# Nanobody mutations against a *Halapricum desulfuricans* transcriptional regulator

The target is an HTH-domain transcriptional regulator from *Halapricum desulfuricans*.

Target sequence: MPQSFQEVAAAEPDPDQALAIVFGLNGSERTAYAALCESDEPMSVQELADELDCALTTAYRIVDTLEAHRLVESKIIRDSTCQRSVYEAADPAVVAERMEAQVDQAYTDCRNAVETFATDPVADCGLFESGDRK

Starting nanobody, numbered sequentially along the chain: QVQLQESGGGLVQAGGSLRLSCAASGNLSNLDIMGWYRQAPGKERELVAGIFNDGSTLYADSVKGRFTISRDNAKNTVYLQMNSLKPEDTAVYYCAVKLLLPDSSGRTAYYWGQGTQVTVSS

Folding the sequences together gives this model.
């Protein structure tokens, strides 16, 4: 994970790296999300586990994480004999809008911290003791 | 709203058996999975066993071959038969139900039981 603004800017982030930066997703979670995006049909947890070559419990935990970030949506497919749960990637336009909002908020927070430093760096004798003040 | 009532925990010697029960009440029409998680002191809660709406099952690697999950659909009750218990199985076991929310959002919610202590002495 980049540790500074300069590192992030130098990396020229692509959409996959944006998922890691904005949502904190690890490599397996990003791979799972990509598989769901590329699939023509919603996938069961078993199908996702097979695609990822991982244990069913691992695939289920990944789906839980992706659902928590609202990157995937659940559906129940019903036929005359059974019901089963399947998962599909959330609408990319909605996800992109949410990512943009999070980036805008982070930018605003960083600007406010910089402005506070410029206007009142000595008012807090704890400048070296704590990280920030609001 | 869903409510869960667990039973069947207790103290047992290594090699012994216990059977956990969890009766669910409320609207389960959008059920994803029903099953058990466990949490030992100082550890994260982990999935132990689950049964999906279509009857298929999953198990953590640590319990495969020793634990069996089953469901009585008429009673909305799920059972965990725990055989060949080991001291490392000692934990609080939580019944859990995951449902698809009815609002067409594609979101799910978890409902949890109160937890039942399983203690395996050596």
């Amino acid at each position: 994970m980049p540790q500074s603004f300069q590192e992030v800017a130098a990396a020229e982030p692509d959409p996959d790296q944006a998922l890691a930066i904005v949502f904190g997703l690890n490599g397996s979670e990003r791979t799972a999300y990509a598989a769901l995006c590329e699939s023509d049909e919603p996938m069961s947890v078993q199908e996702l586990a097979d695609e990822l070559d991982c244990a069913l419990t691992t695939a289920y935990r990944i789906v839980d994480t992706l659902e928590a970030h609202r990157l995937v949506e659940s559906k129940i497919i019903r036929d005359s004999t059974c019901q089963r749960s399947v998962y599909e990637a959330a609408d990319p336009a909605v996800v992109a809008e949410r990512m943009e909002a999070q980036v805008d908020q982070a930018y605003t927070d960083c600007r406010n911290a910089v402005e506070t430093f410029a206007t009142d760096p000595v008012a807090d004798c704890g400048l070296f003791e704590s990280g920030d003040r609001k | 709203q869903v409510q869960l009532q667990e039973s069947g925990g207790g103290l047992v010697q290594a090699g012994g058996s216990l059977r956990l029960s969890c009766a669910a009440s409320g609207n389960l029409s959008n059920l994803d999975i029903m099953g058990w998680y466990r949490q030992a002191p100082g550890k994260e809660r982990e999935l132990v066993a689950g049964i999906f709406n279509d009857g298929s099952t999953l198990y953590a690697d640590s319990v495969k071959g020793r634990f069996t999950i089953s469901r009585d659909n008429a009673k909305n009750t799920v059972y965990l038969q725990m055989n060949s218990l080991k001291p490392e199985d000692t934990a609080v076991y939580y019944c859990a139900v995951k449902l698809l929310l009815p609002d067409s959002s594609g979101r799910t919610a978890y409902y949890w039981g109160q937890g039942t202590q399983v203690t395996v002495s050596s």

Every structure and binding effect described here is computed, not measured.

## 1. D to E at position 32

This CDR1 mutation is predicted to be severely damaging. In the starting nanobody, D32 hydrogen-bonds to target strand residues S85 and Y87, whereas the mutant cannot be placed reliably on the target. The charge is unchanged, so the extra methylene probably pushes the carboxylate out of position.

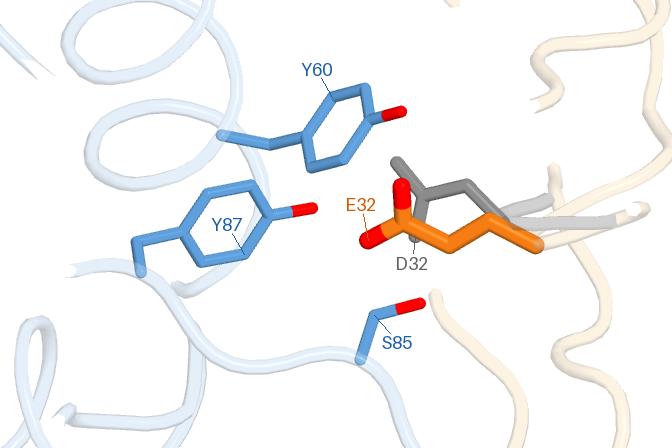
D (gray) to E (orange) at position 32, overlaid on the earlier pose, with target Y60, S85 and Y87 in blue. The close-ups each come from a single predicted structure, whose polar contacts are dashed; the text follows the consensus of the predictions, so the two can differ.

## 2. Y to I at position 110

Isoleucine at this CDR3 position scores far below the starting design. Binder Y110 lies against D64 on a target helix and hydrogen-bonds to it, while the mutant has no dependable binding geometry. Isoleucine lacks both the ring and the hydroxyl, and either loss could matter.

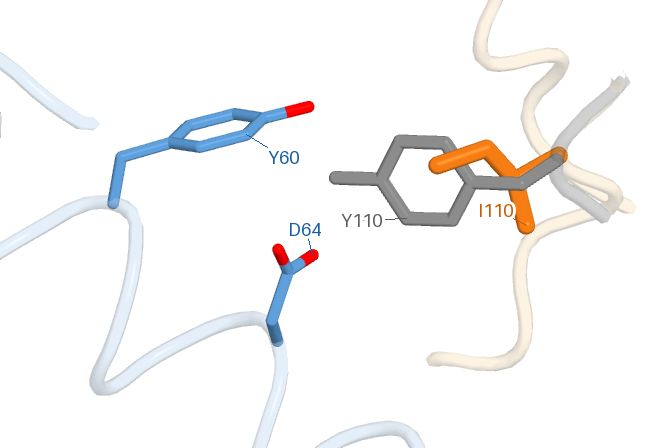
Y to I at position 110, overlaid on the earlier pose, with target Y60 and D64.

## 3. L to Y at position 58

Predicted binding is sharply reduced by tyrosine at this CDR2 site. The original leucine rests against target helix residues L56 and T57, and the mutant's placement is uncertain. A larger, more polar side chain may not fit that surface.

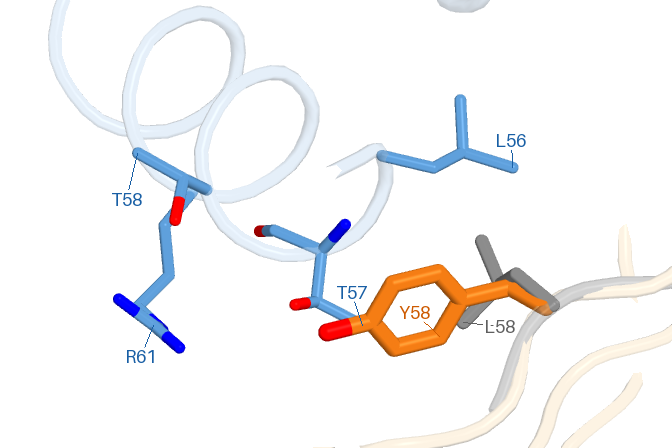
L to Y at position 58, overlaid on the earlier pose, with target L56, T57, T58 and R61.

## 4. L to V at position 31

The modelled interface improves with valine in CDR1, and this mutant becomes the current lead. Leucine only grazes target I76 and S85, and valine grazes just I76. Elsewhere, binder F52 gains contact with target V45, and the backbone of binder Y59 gains a hydrogen bond to target T57. The benefit seems indirect, perhaps arising from how the loop settles.

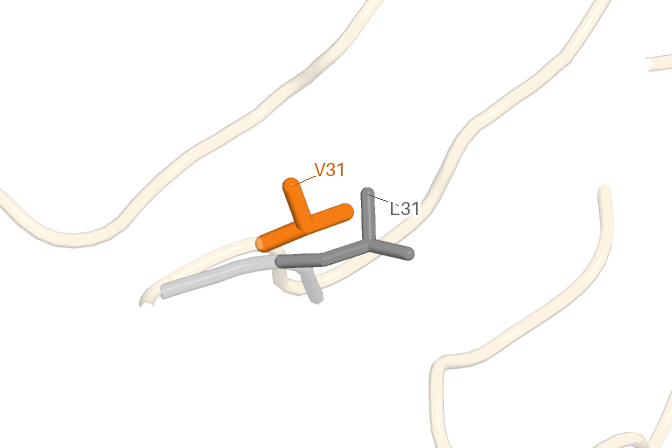
L to V at position 31, with no target residue near enough to draw.

## 5. Y to N at position 59

Asparagine at this CDR2 position is predicted to destabilize the complex greatly. In the current lead, Y59 bonds to target T57 through its backbone, but the mutant finds no convincing pose. Asparagine has the same backbone atoms, so that contact does not explain the loss.

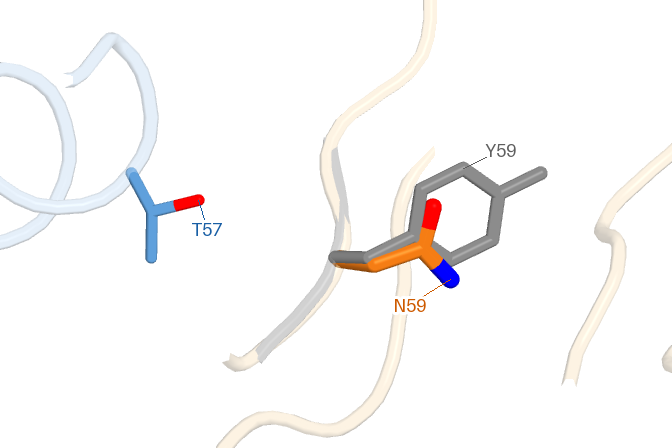
Y to N at position 59, overlaid on the earlier pose, with target T57.

## 6. I to F at position 33

This CDR1 mutation is predicted to be advantageous and joins V31 in the current lead. Both side chains sit against target Y60, but phenylalanine may offer that ring a broader surface. Binder N53 and D54 pick up packing with target R84, and N53 gains a hydrogen bond to the backbone of target S85. The hydrogen bonds from binder Y59 to target T57 and from binder K98 to target Y60 are lost.

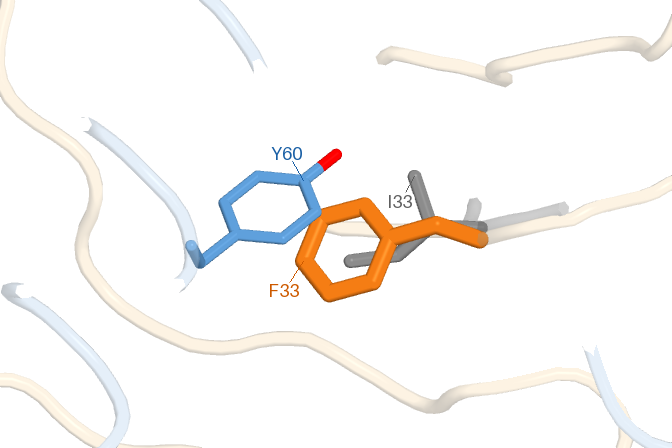
I to F at position 33, with target Y60.

## 7. Y to S at position 110

With serine here, the modelled interface deteriorates badly. Binder Y110 now hydrogen-bonds to target Y60 as well as D64, and still leans on D64. The mutant yields no trustworthy pose. Serine keeps a hydroxyl, but is probably too short to deliver it or to replace the ring's packing.

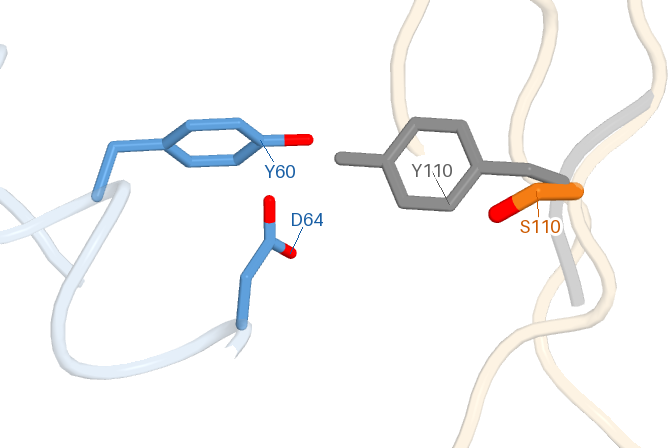
Y to S at position 110, overlaid on the earlier pose, with target Y60 and D64.

## 8. Y to F at position 110

The phenylalanine mutant scores far below the current lead. Tyrosine's hydrogen bonds to target Y60 and D64 disappear, and the remaining ring only brushes those residues. Since the hydroxyl alone is removed, this result and those for isoleucine and serine suggest that the site needs a hydroxyl held at tyrosine's reach.

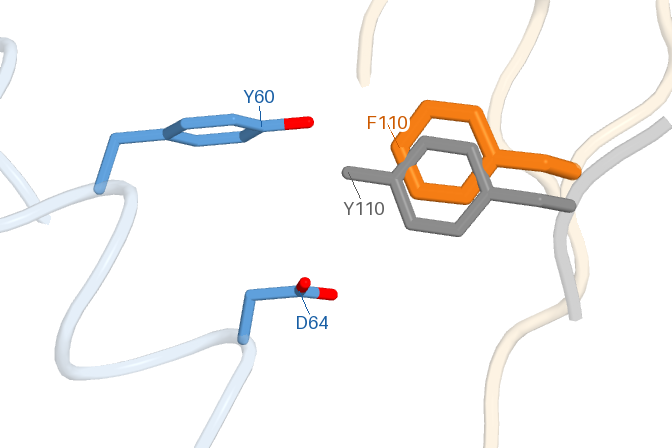
Y to F at position 110, with target Y60 and D64.

## 9. F to G at position 33

Glycine is predicted to destabilize the complex severely. Where F33 meets target Y60, G33 makes no lasting contact, and the nanobody adopts a different pose. The order of phenylalanine, then isoleucine, then glycine suggests that hydrophobic bulk here helps seat the binder.

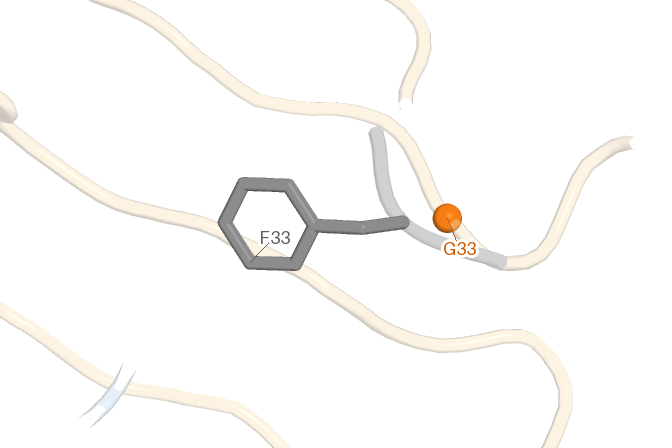
F to G at position 33, with the old binder overlaid on the new pose and no target residue near enough to draw.

## 10. Y to F at position 59

Predicted binding is greatly reduced by this conservative mutation. In the current lead, Y59 only skims target T57, yet removing its hydroxyl leaves the binding mode unresolved. The contacts do not account for so large an effect.

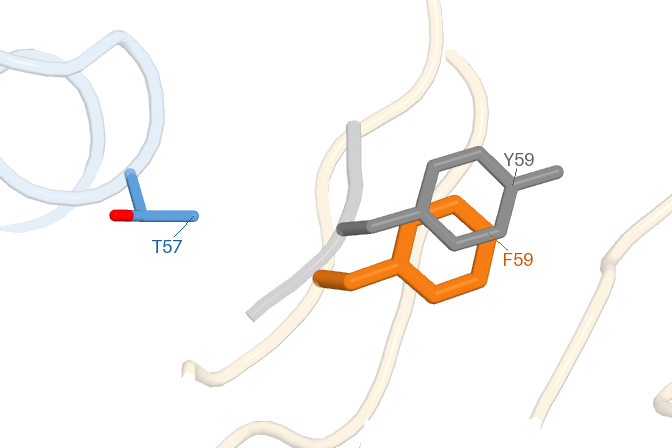
Y to F at position 59, with target T57.

## 11. S to D at position 105

Aspartate at this CDR3 position is predicted to be highly damaging. Binder S105 makes glancing contact with target E73, and the mutant has no reliable placement. Repulsion between the carboxylates is a plausible cause, and could disturb the neighbouring backbone hydrogen bond between binder G106 and target S74.

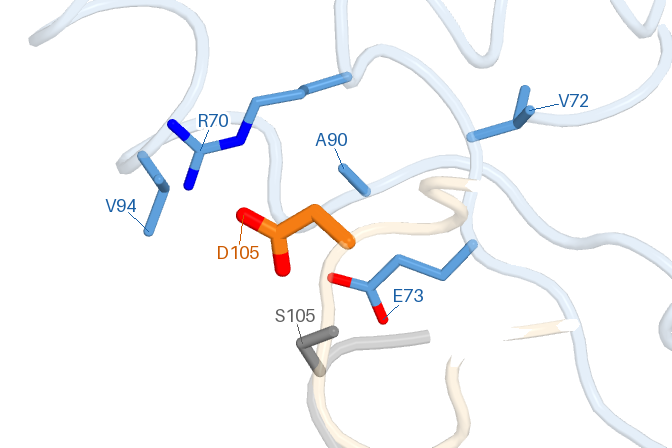
S to D at position 105, overlaid on the earlier pose, with target R70, V72, E73, A90 and V94.

## 12. F to L at position 52

Leucine in CDR2 is predicted to stabilize the complex, and the current lead now carries it alongside V31 and F33. F52 touches target V45, L56 and Y60, whereas L52 keeps only Y60. The backbone hydrogen bond from binder Y59 to target T57 returns. The smaller side chain may let CDR2 settle more comfortably against the helix.

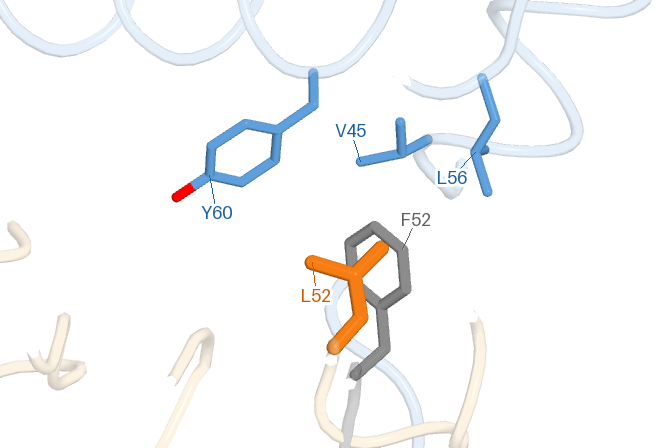
F to L at position 52, with target V45, L56 and Y60.

## 13. S to H at position 29

Predicted binding is essentially unchanged by histidine in CDR1, and the current lead keeps serine. The backbone of S29 hydrogen-bonds to target R78, while H29 has no persistent target contact. That bond appears dispensable, perhaps because binder N30 also engages R78.

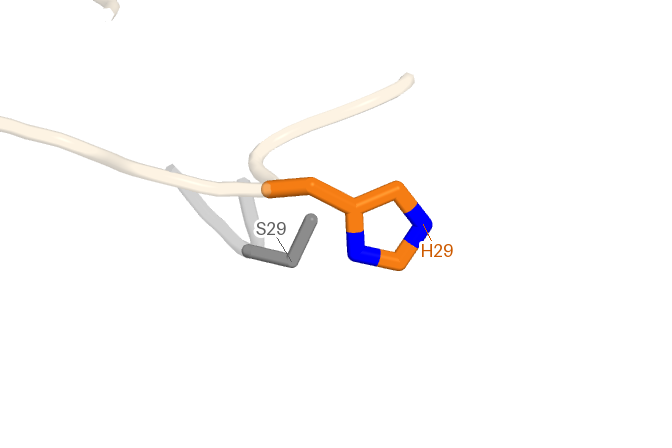
S to H at position 29, with no target residue near enough to draw.

## 14. D to Y at position 54

This CDR2 mutant scores below the current lead and is set aside. Aspartate and tyrosine both lie against target R84, so the contacts alone do not separate them. A negative charge probably suits the arginine better than a bulky neutral ring does, although no salt bridge is modelled.

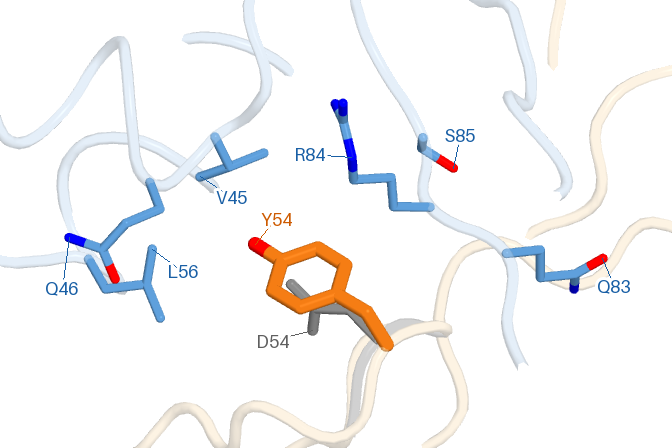
D to Y at position 54, with target V45, Q46, L56, Q83, R84 and S85.

## 15. Y to P at position 59

Proline is predicted to be tolerated, scoring about level with the current lead, which keeps tyrosine. The backbone hydrogen bond to target T57 survives, presumably through the carbonyl because proline has no amide hydrogen. Binder L52 also gains contact with target V45. Tyrosine is thus not essential in this background, though the contacts leave unclear why asparagine and phenylalanine fare so poorly in earlier leads.

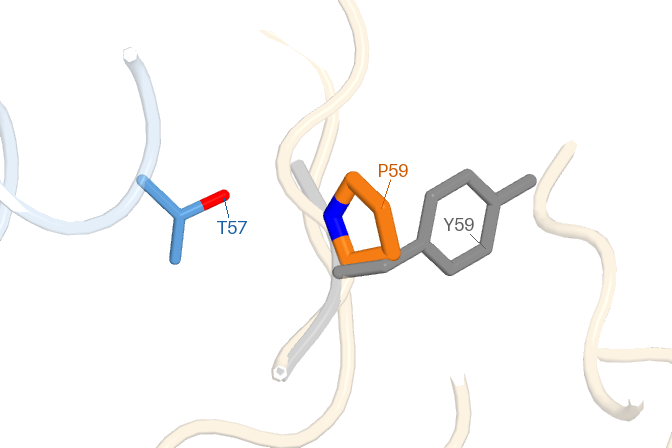
Y to P at position 59, with target T57.

## The final design and what the target favors

The best design overall is mutant 12, which combines L to V at position 31, I to F at position 33 and F to L at position 52. It scores far above the starting nanobody, and its interface is predicted with confidence.

Final sequence: QVQLQESGGGLVQAGGSLRLSCAASGNLSNVDFMGWYRQAPGKERELVAGILNDGSTLYADSVKGRFTISRDNAKNTVYLQMNSLKPEDTAVYYCAVKLLLPDSSGRTAYYWGQGTQVTVSS

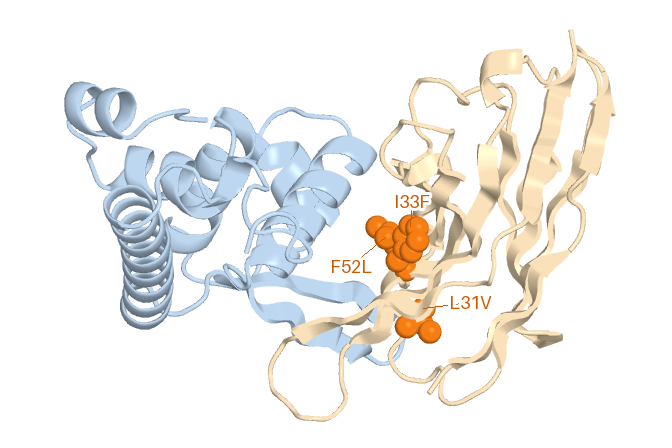
The whole final complex, with the target in pale blue, the binder in pale orange and the side chains that differ from the start as orange spheres.

The predictions favor a binder that surrounds target Y60 with hydrophobic side chains, here F33, L52, L58 and framework L47. Size matters site by site: an aromatic ring is preferred at 33, while leucine does better than phenylalanine at 52 or tyrosine at 58. Along the same helix the modelled contacts turn polar. Binder K98 forms salt bridges with target D64 and E67, and binder T108 hydrogen-bonds to E67, though neither position is tested by mutation. Position 110 favors tyrosine, whose hydroxyl reaches target Y60 and D64.

On the target's strands, the predictions favor aspartate at binder position 32, facing S85 and Y87, and at 54, beside R84. Untested contacts complete this surface: polar binder residues N30 and N53 bond to target R78 and S85 respectively, hydrophobic binder L100 covers target S74 to I76, and binder G106 pairs its backbone with target S74.

Away from these anchors, valine is preferred to leucine at binder position 31, and histidine at 29 and proline at 59 are tolerated. The predictions argue against lengthening binder D32, removing the side chain at 33, giving up the hydroxyl or ring at 110, putting asparagine or phenylalanine at 59, and placing aspartate at 105 near target E73.